Interviewer: The target is a LysR family transcriptional regulator from Vibrio: MERHSLDDLLLFVSVARYQSLTQASERLNVPLATLSRKLKRLETNLNCRLFNRSAHHFALTNDGEKYYQLCEPLLLSLNNVTSRIATERQSLSGTSKYQRQLT

The starting nanobody, numbered sequentially, is: QVQLVESGGGLVQPGGSLRLSCAASGSISSILSMGWYRQAPGEQRESVASMFSDGGTDYADSVKGRFTISRDNAKNTVALQMNSLKPEDTAVYYCHADTLEGDNRVDYWGQGTQVTVSS

Here is the predicted structure of the unmutated complex.
Amino acid sequence: MERHSLDDLLLFVSVARYQSLTQASERLNVPLATLSRKLKRLETNLNCRLFNRSAHHFALTNDGEKYYQLCEPLLLSLNNVTSRIATERQSLSGTSKYQRQLT
Amino acid sequence: QVQLVESGGGLVQPGGSLRLSCAASGSISSILSMGWYRQAPGEQRESVASMFSDGGTDYADSVKGRFTISRDNAKNTVALQMNSLKPEDTAVYYCHADTLEGDNRVDYWGQGTQVTVSS
């Protein structure tokens, strides 16, 4: 899995949650052009369109809805794993320091 | 509302070169990127090259190293330099603009220009 694909998935999930490219850009502090480019790259790599390109309302395509439903829980699970690792390292590091000082 | 005008298509021999140009007019402040797609008979339209407003570019793997997209000094105009053309590059090339109008993403397309690579 390429690194930029995972980052682009995170941006996609955020845009889908806000239902607005502009709001996602503001909330994530990512310029609109950068966001647009990364999302287009994601669609190219997946070989499908994720956003409906009508002039009416923000909407995901059927593929976009499927990717959102698949990706959101996986990203939440990844967040949980990284949080556990950070907590465990802090705990182990603290124990190690005390042992070294006592010897 | 964005209008796109392409130019520069035509017939060329294999190994030759062509330069496409596309100028945007109308509500041009809403444009996030401009570029080209192409479509050969019986095939799906595919992205060829894109120029983003931040200066970033993307290319299809099949054209990397042969095609170069650039923005010229005329604002909201992009050009596609196509070198080392192959028969597989034969297609209708469509200028494309990706715009953001309010919260809506909107695609605009040119009429298309034929590129034919044949001996």
């Amino acid at each position: 899995m390429e690194r930029h694909s995972l980052d682009d998935l995170l941006l996609f999930v955020s845009v889908a949650r806000y239902q607005s490219l502009t709001q996602a850009s503001e909330r994530l502090n990512v310029p609109l052009a950068t966001l647009s480019r990364k999302l287009k790259r994601l669609e190219t790599n997946l070989n499908c369109r994720l956003f409906n390109r009508s002039a009416h309302h923000f909407a995901l395509t059927n593929d976009g809805e499927k990717y959102y439903q698949l990706c959101e829980p996986l990203l939440l699970s990844l967040n949980n794993v990284t949080s556990r690792i950070a907590t465990e390292r802090q705990s182990l590091s603290g124990t190690s320091k005390y042992q070294r000082q006592l010897t | 509302q964005v209008q796109l005008v392409e130019s520069g298509g035509g017939l060329v021999q294999p190994g030759g070169s062509l330069r496409l140009s596309c100028a945007a007019s109308g509500s041009i402040s809403s444009i996030l990127s401009m570029g080209w797609y192409r479509q050969a008979p019986g095939e799906q339209r595919e992205s060829v090259a894109s120029m983003f407003s931040d200066g970033g570019t993307d290319y299809a793997d099949s054209v990397k190293g042969r095609f170069t997209i650039s923005r010229d000094n005329a604002k909201n105009t992009v050009a596609l330099q196509m070198n080392s053309l192959k028969p597989e590059d034969t297609a209708v090339y469509y200028c494309h603009a990706d715009t953001l109008e309010g919260d809506n993403r909107v695609d605009y397309w040119g009429q298309g220009t034929q590129v034919t690579v044949s001996s």

Designer: Every structure and outcome here comes from computation, and none reflects a measured affinity.

Interviewer: The first step is D103G+R105E, both in CDR3. What do the original residues do?

Designer: D103 hydrogen-bonds to the target's S20 and rests against it. R105 lies against target L21 and R53 and hydrogen-bonds to S36. The variant is predicted to bind better and becomes the reference. G103 makes backbone-to-backbone hydrogen bonds with target L21 and T22, while E105 keeps the arginine's contacts and adds salt bridges to K40 and R53. Neighbouring contacts shift too, with the binder's D98 trading target R53 for K40. Turning repulsion from R53 into attraction probably helps, and glycine may let the loop approach more closely, but their shares cannot be separated.

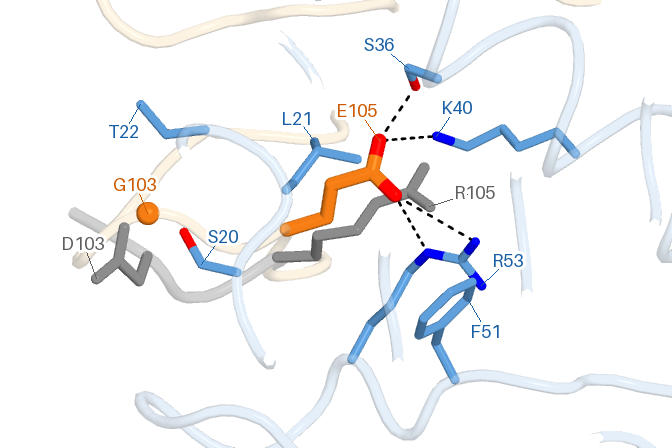
D103G+R105E near target S20, L21, T22, S36, K40 and R53, with old side chains gray, new ones orange and target residues blue. Dashes in these pictures mark polar contacts in a single prediction; the text follows the consensus of the predictions, so the two can differ.

Interviewer: What about D98V in CDR3, where the aspartate hydrogen-bonds to target S36 and forms a salt bridge with K40?

Designer: The modelled interaction gets stronger, so V98 joins the reference. Valine makes no lasting contact with the target, and the binder's D58 and E105 lose their salt bridges to target R41 and K40, respectively. However, framework residues Y37 and S47 now hydrogen-bond to K40. Removing the aspartate may free that lysine to settle against the framework.

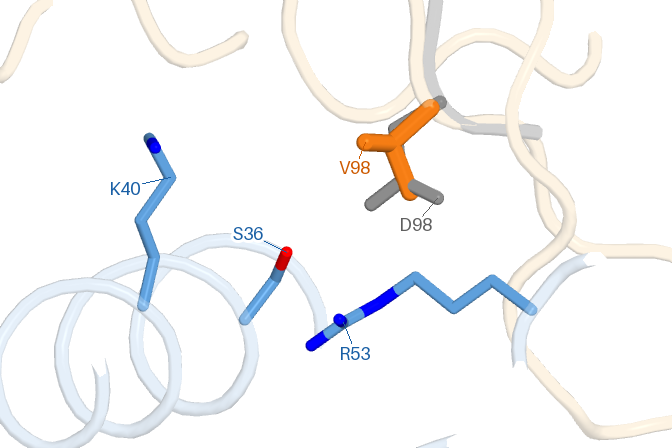
D98V with target S36, K40 and R53.

Interviewer: S53 in CDR2 only grazes target A33. How does S53D fare?

Designer: It ranks worse than the reference. The aspartate still just grazes A33, and the hydrogen bond from the binder's Y37 to target K40 disappears. Alanine offers a charge nothing to pair with, which may contribute.

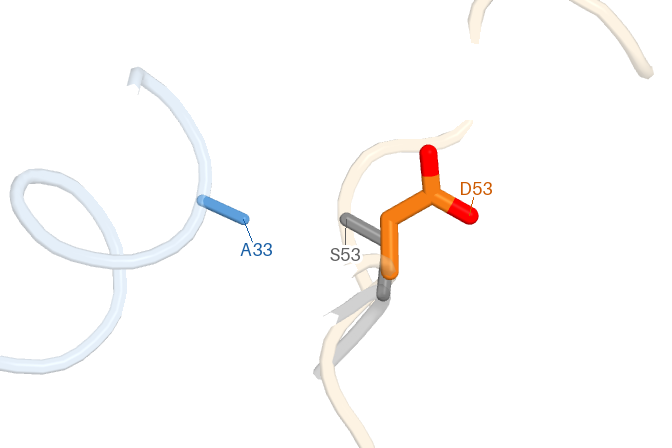
S53D beside target A33.

Interviewer: And L100D? That CDR3 leucine lightly touches target L21, T22 and L32.

Designer: Predicted binding is much weaker, and the variant has no reliable pose. Those surroundings are largely nonpolar, so a carboxylate would probably give up water without finding a compensating partner.

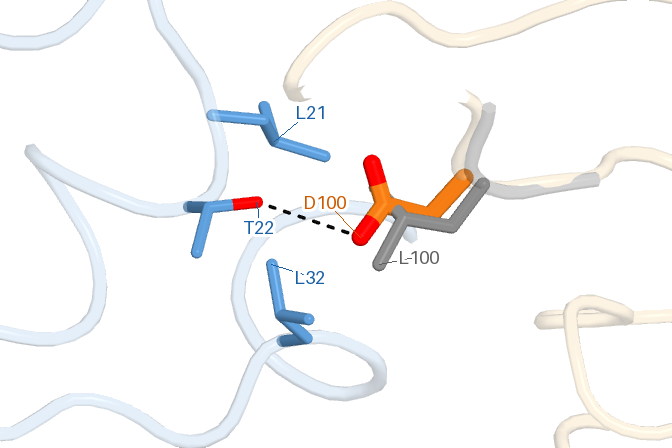
L100D with target L21, T22 and L32.

Interviewer: Next comes D54Q+N104V. What is being replaced?

Designer: D54 in CDR2 sits against target A33 and hydrogen-bonds to T34. N104 in CDR3 hydrogen-bonds to the backbone of target L21 and leans on F58. The modelled interface deteriorates sharply, leaving no trustworthy placement. Glutamine is longer than aspartate and uncharged, and valine has no side-chain hydrogen bonds to offer, so either replacement could be responsible.

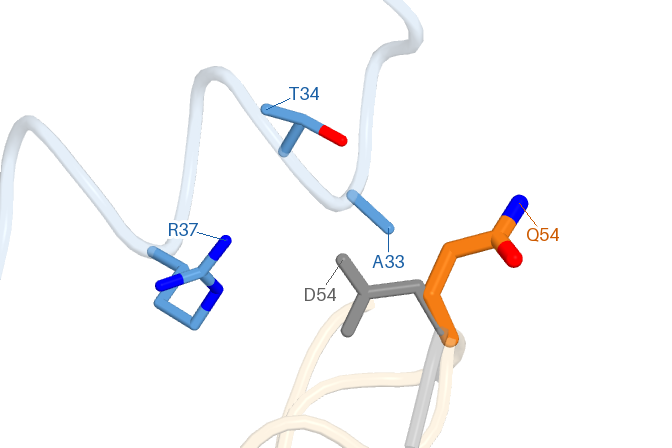
D54Q, laid onto the earlier design's pose, near target A33, T34 and R37.

Interviewer: How about N104D+D107F, both in CDR3?

Designer: N104 has those same contacts with target L21 and F58. D107 forms a salt bridge with target R49, lies against R53 and bonds to it backbone to backbone. This pair ranks far worse, with no dependable pose. Aspartate lacks asparagine's hydrogen-bond donor, and phenylalanine cannot form the salt bridge. Both losses are plausible causes.

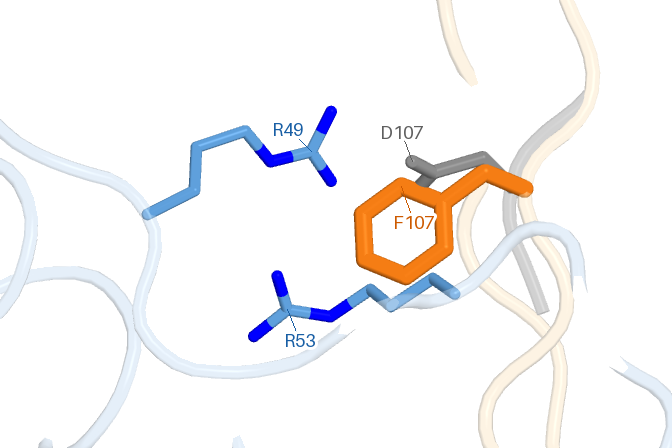
D107F, laid onto the earlier design's pose, with target R49 and R53.

Interviewer: What happens with N104V+E105M? Besides the asparagine, it replaces the glutamate that touches target L21, hydrogen-bonds to S36 and pairs with R53.

Designer: It is predicted to bind much worse, and its position on the target is uncertain. Nonpolar side chains probably leave the polar partners here unsatisfied. Still, N104 has only been changed alongside other residues, so its own importance remains an inference.

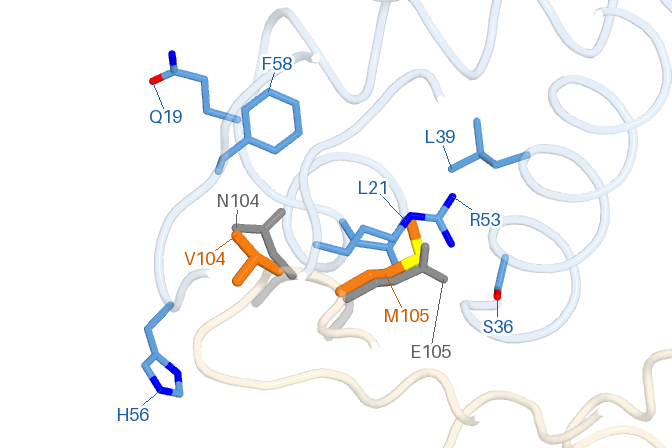
N104V+E105M among target Q19, L21, S36, L39, R53, H56 and F58.

Interviewer: Take D107M alone, replacing the aspartate that engages target R49 and R53.

Designer: The modelled interaction gets much weaker. Methionine still lies against R53, but the R49 salt bridge and the backbone bond to R53 are gone, as is the binder's Y37 bond to target K40. Closer packing of the binder's L100 on target L21 and L32 does not compensate. This single replacement suggests that the acid at 107 matters.

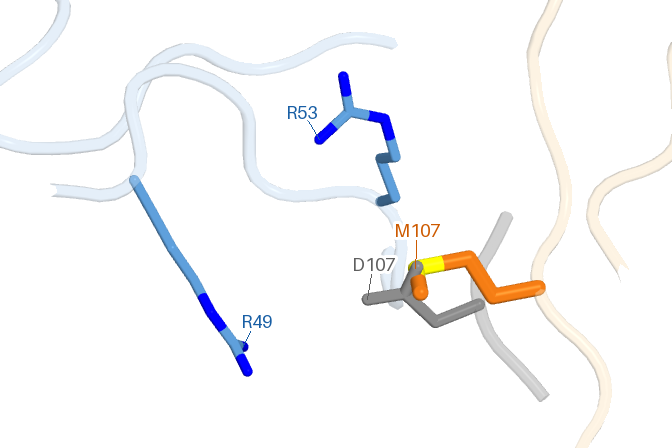
D107M with target R49 and R53.

Interviewer: In CDR2, S53 skims target A33 and D58 skims target R37. What does S53R+D58N do?

Designer: Predicted binding is far weaker, with no credible pose. Adding an arginine and removing an acid both make the loop more positive, which probably suits a target surface bearing R37, K40 and R41 poorly. Neither replacement can be singled out.

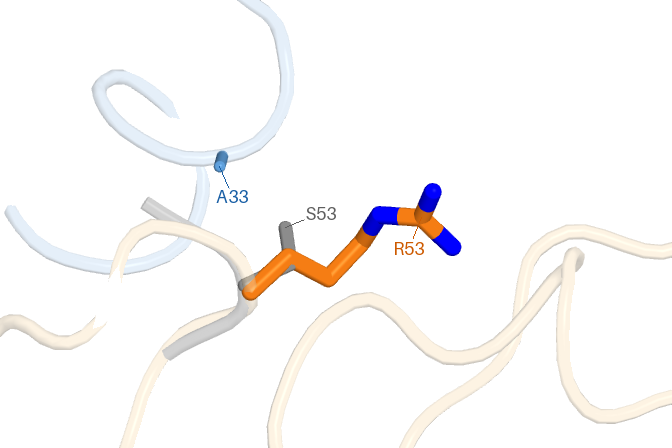
S53R, laid onto the earlier design's pose, beside target A33.

Interviewer: The binder's L32, in CDR1, makes light contact with the target's L21, L32 and S36. What of L32T?

Designer: It ranks far below the reference. Threonine keeps no consistent contact with the target. The leucine may fill a small nonpolar space that a shorter, more polar side chain cannot, although the drop is large for such light contacts.

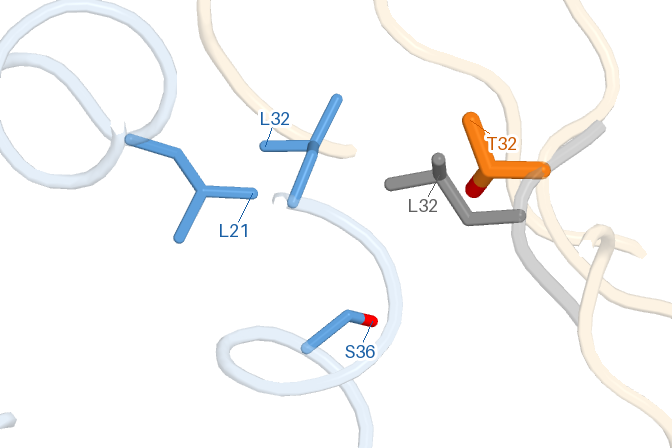
The binder's L32T with target L21, L32 and S36.

Interviewer: And D58W, at the CDR2 aspartate that brushes target R37?

Designer: The modelled interface deteriorates greatly, and no pose can be trusted. Tryptophan removes a negative charge near a basic patch and adds considerable bulk. The charge loss is shared with the earlier variant containing D58N, but crowding could also matter.

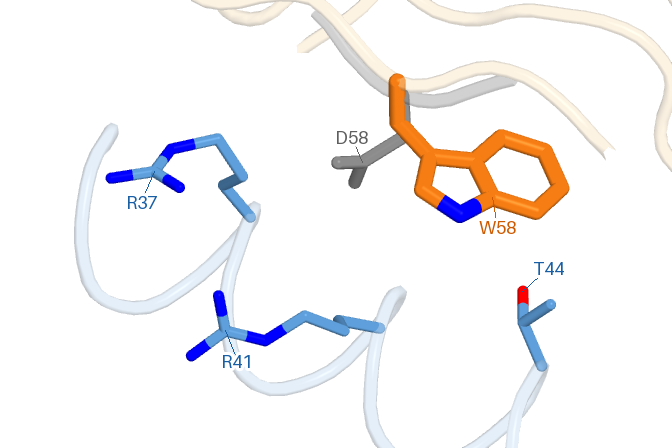
D58W, laid onto the earlier design's pose, near target R37, R41 and T44.

Interviewer: What about S50D+D54M, both in CDR2?

Designer: S50 is at the edge of contact with target K40, and D54 meets A33 and T34. The pair is predicted to bind far worse and finds no reliable placement. Methionine cannot keep the aspartate's hydrogen bond to T34, and an acid at 50 might disturb the arrangement around K40. Either could account for the result.

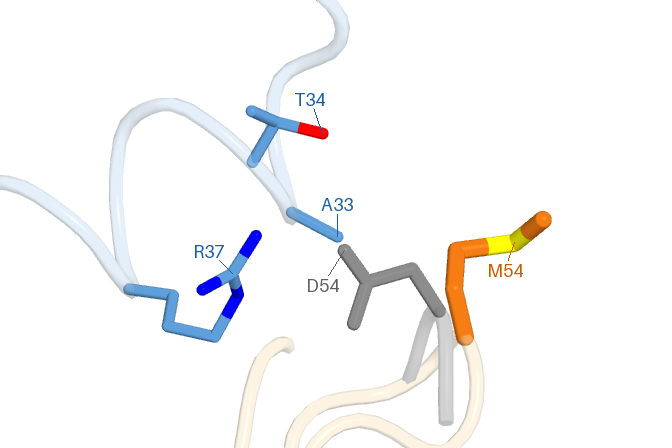
D54M, laid onto the earlier design's pose, with target A33, T34 and R37.

Interviewer: F52 in CDR2 rests on target S36, R37 and K40. How does F52W compare?

Designer: The modelled interaction gets far weaker. Tryptophan covers the same residues, and the binder's L100 and E105 gain some packing, but hydrogen bonds vanish between binder Y37 and target K40, and between binder N104 and the backbone of target L21. The larger ring may nudge the nanobody out of position.

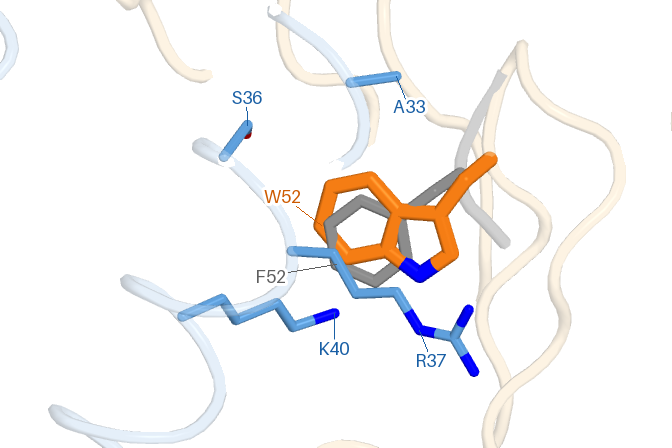
F52W against target A33, S36, R37 and K40.

Interviewer: Consider L32Y, at the CDR1 leucine that lightly touches the target's L21, L32 and S36.

Designer: Predicted binding is much weaker. Tyrosine presses against target L32 and A33, the binder's L100 gains packing on target L32, and G103 adds a backbone hydrogen bond to T22. These contacts do not explain the loss. With threonine also faring badly, leucine's particular size and shape may be what counts.

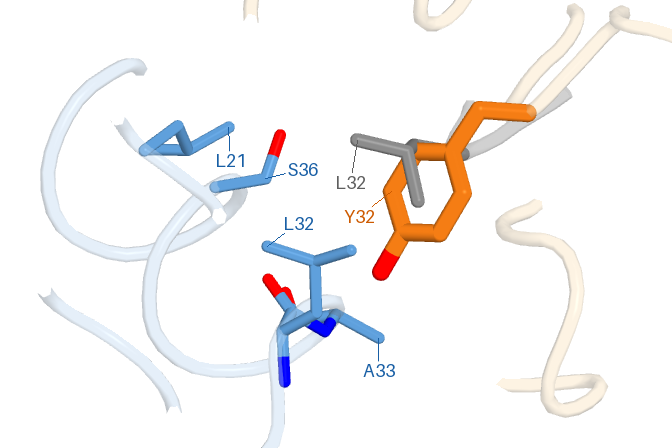
The binder's L32Y with target L21, L32, A33 and S36.

Interviewer: What does D107E do, given the aspartate's salt bridge to target R49 and its packing and backbone bond with R53?

Designer: The modelled interface improves, and E107 enters the reference. Glutamate makes the same contacts, so they alone do not account for the gain. It keeps the charge that methionine and phenylalanine lacked, and its extra length may let it reach R49 more comfortably.

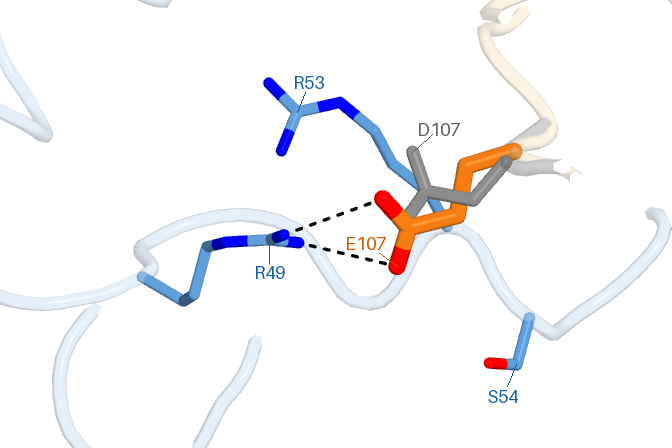
D107E with target R49, R53 and S54.

Interviewer: How about L32E+Y108K? The CDR1 leucine skims target L21, L32 and S36, and Y108 in CDR3 skims target H56.

Designer: That ranks far worse than the reference. Glutamate just brushes target L32 and A33, and lysine holds no stable contact. The binder's S50 gains a hydrogen bond to target K40 and D54 a salt bridge to R37, while Y37 loses its bond to K40. Giving up the leucine may again be costly, but the lysine could contribute too.

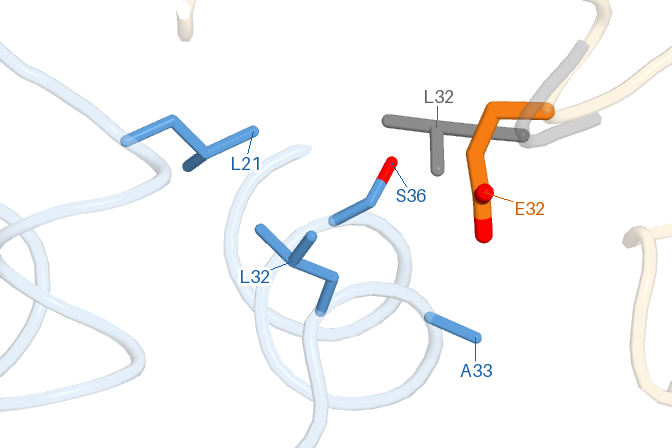
L32E in the binder, with target L21, L32, A33 and S36.

Interviewer: Which design comes out best overall?

Designer: The one carrying D98V+D103G+R105E+D107E. It ranks far better than the start, and its interface is predicted with confidence.

Its sequence is: QVQLVESGGGLVQPGGSLRLSCAASGSISSILSMGWYRQAPGEQRESVASMFSDGGTDYADSVKGRFTISRDNAKNTVALQMNSLKPEDTAVYYCHAVTLEGGNEVEYWGQGTQVTVSS

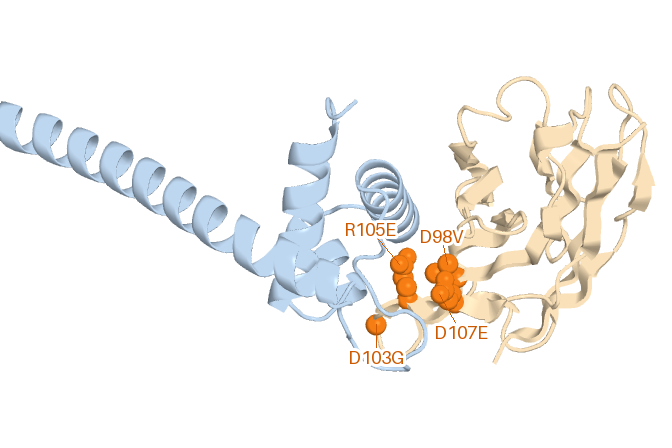
The whole final complex, with the target pale blue, the binder pale orange and side chains that differ from the start as orange spheres.

Interviewer: So what does this target want from a binder?

Designer: The predictions favor acids facing its arginines: the binder's E105 at target R53, E107 at R49 and D58 at R37. At 107, glutamate is preferred to aspartate. CDR3 also grips the target's backbone, with G103 bonding to L21 and T22, N104 to Q19 and L21, and E107 to R53, while its E101 and V106 meet target H56. Framework Y37 and S47 hydrogen-bond to target K40, an arrangement seen with valine rather than aspartate at 98.

The predictions also favor keeping the binder's F52 against target S36 and R37, and its leucines at 32 and 100, however slight their contacts look. Its D54, against target A33, and N104 seem worth retaining, though that evidence comes only from paired replacements. They disfavor larger rings at binder positions 32, 52 and 58, charge at 53 or 100, and nonpolar substitutes for the acids that pair with arginines. Negative charge appears useful only where a suitable partner is well placed to receive it.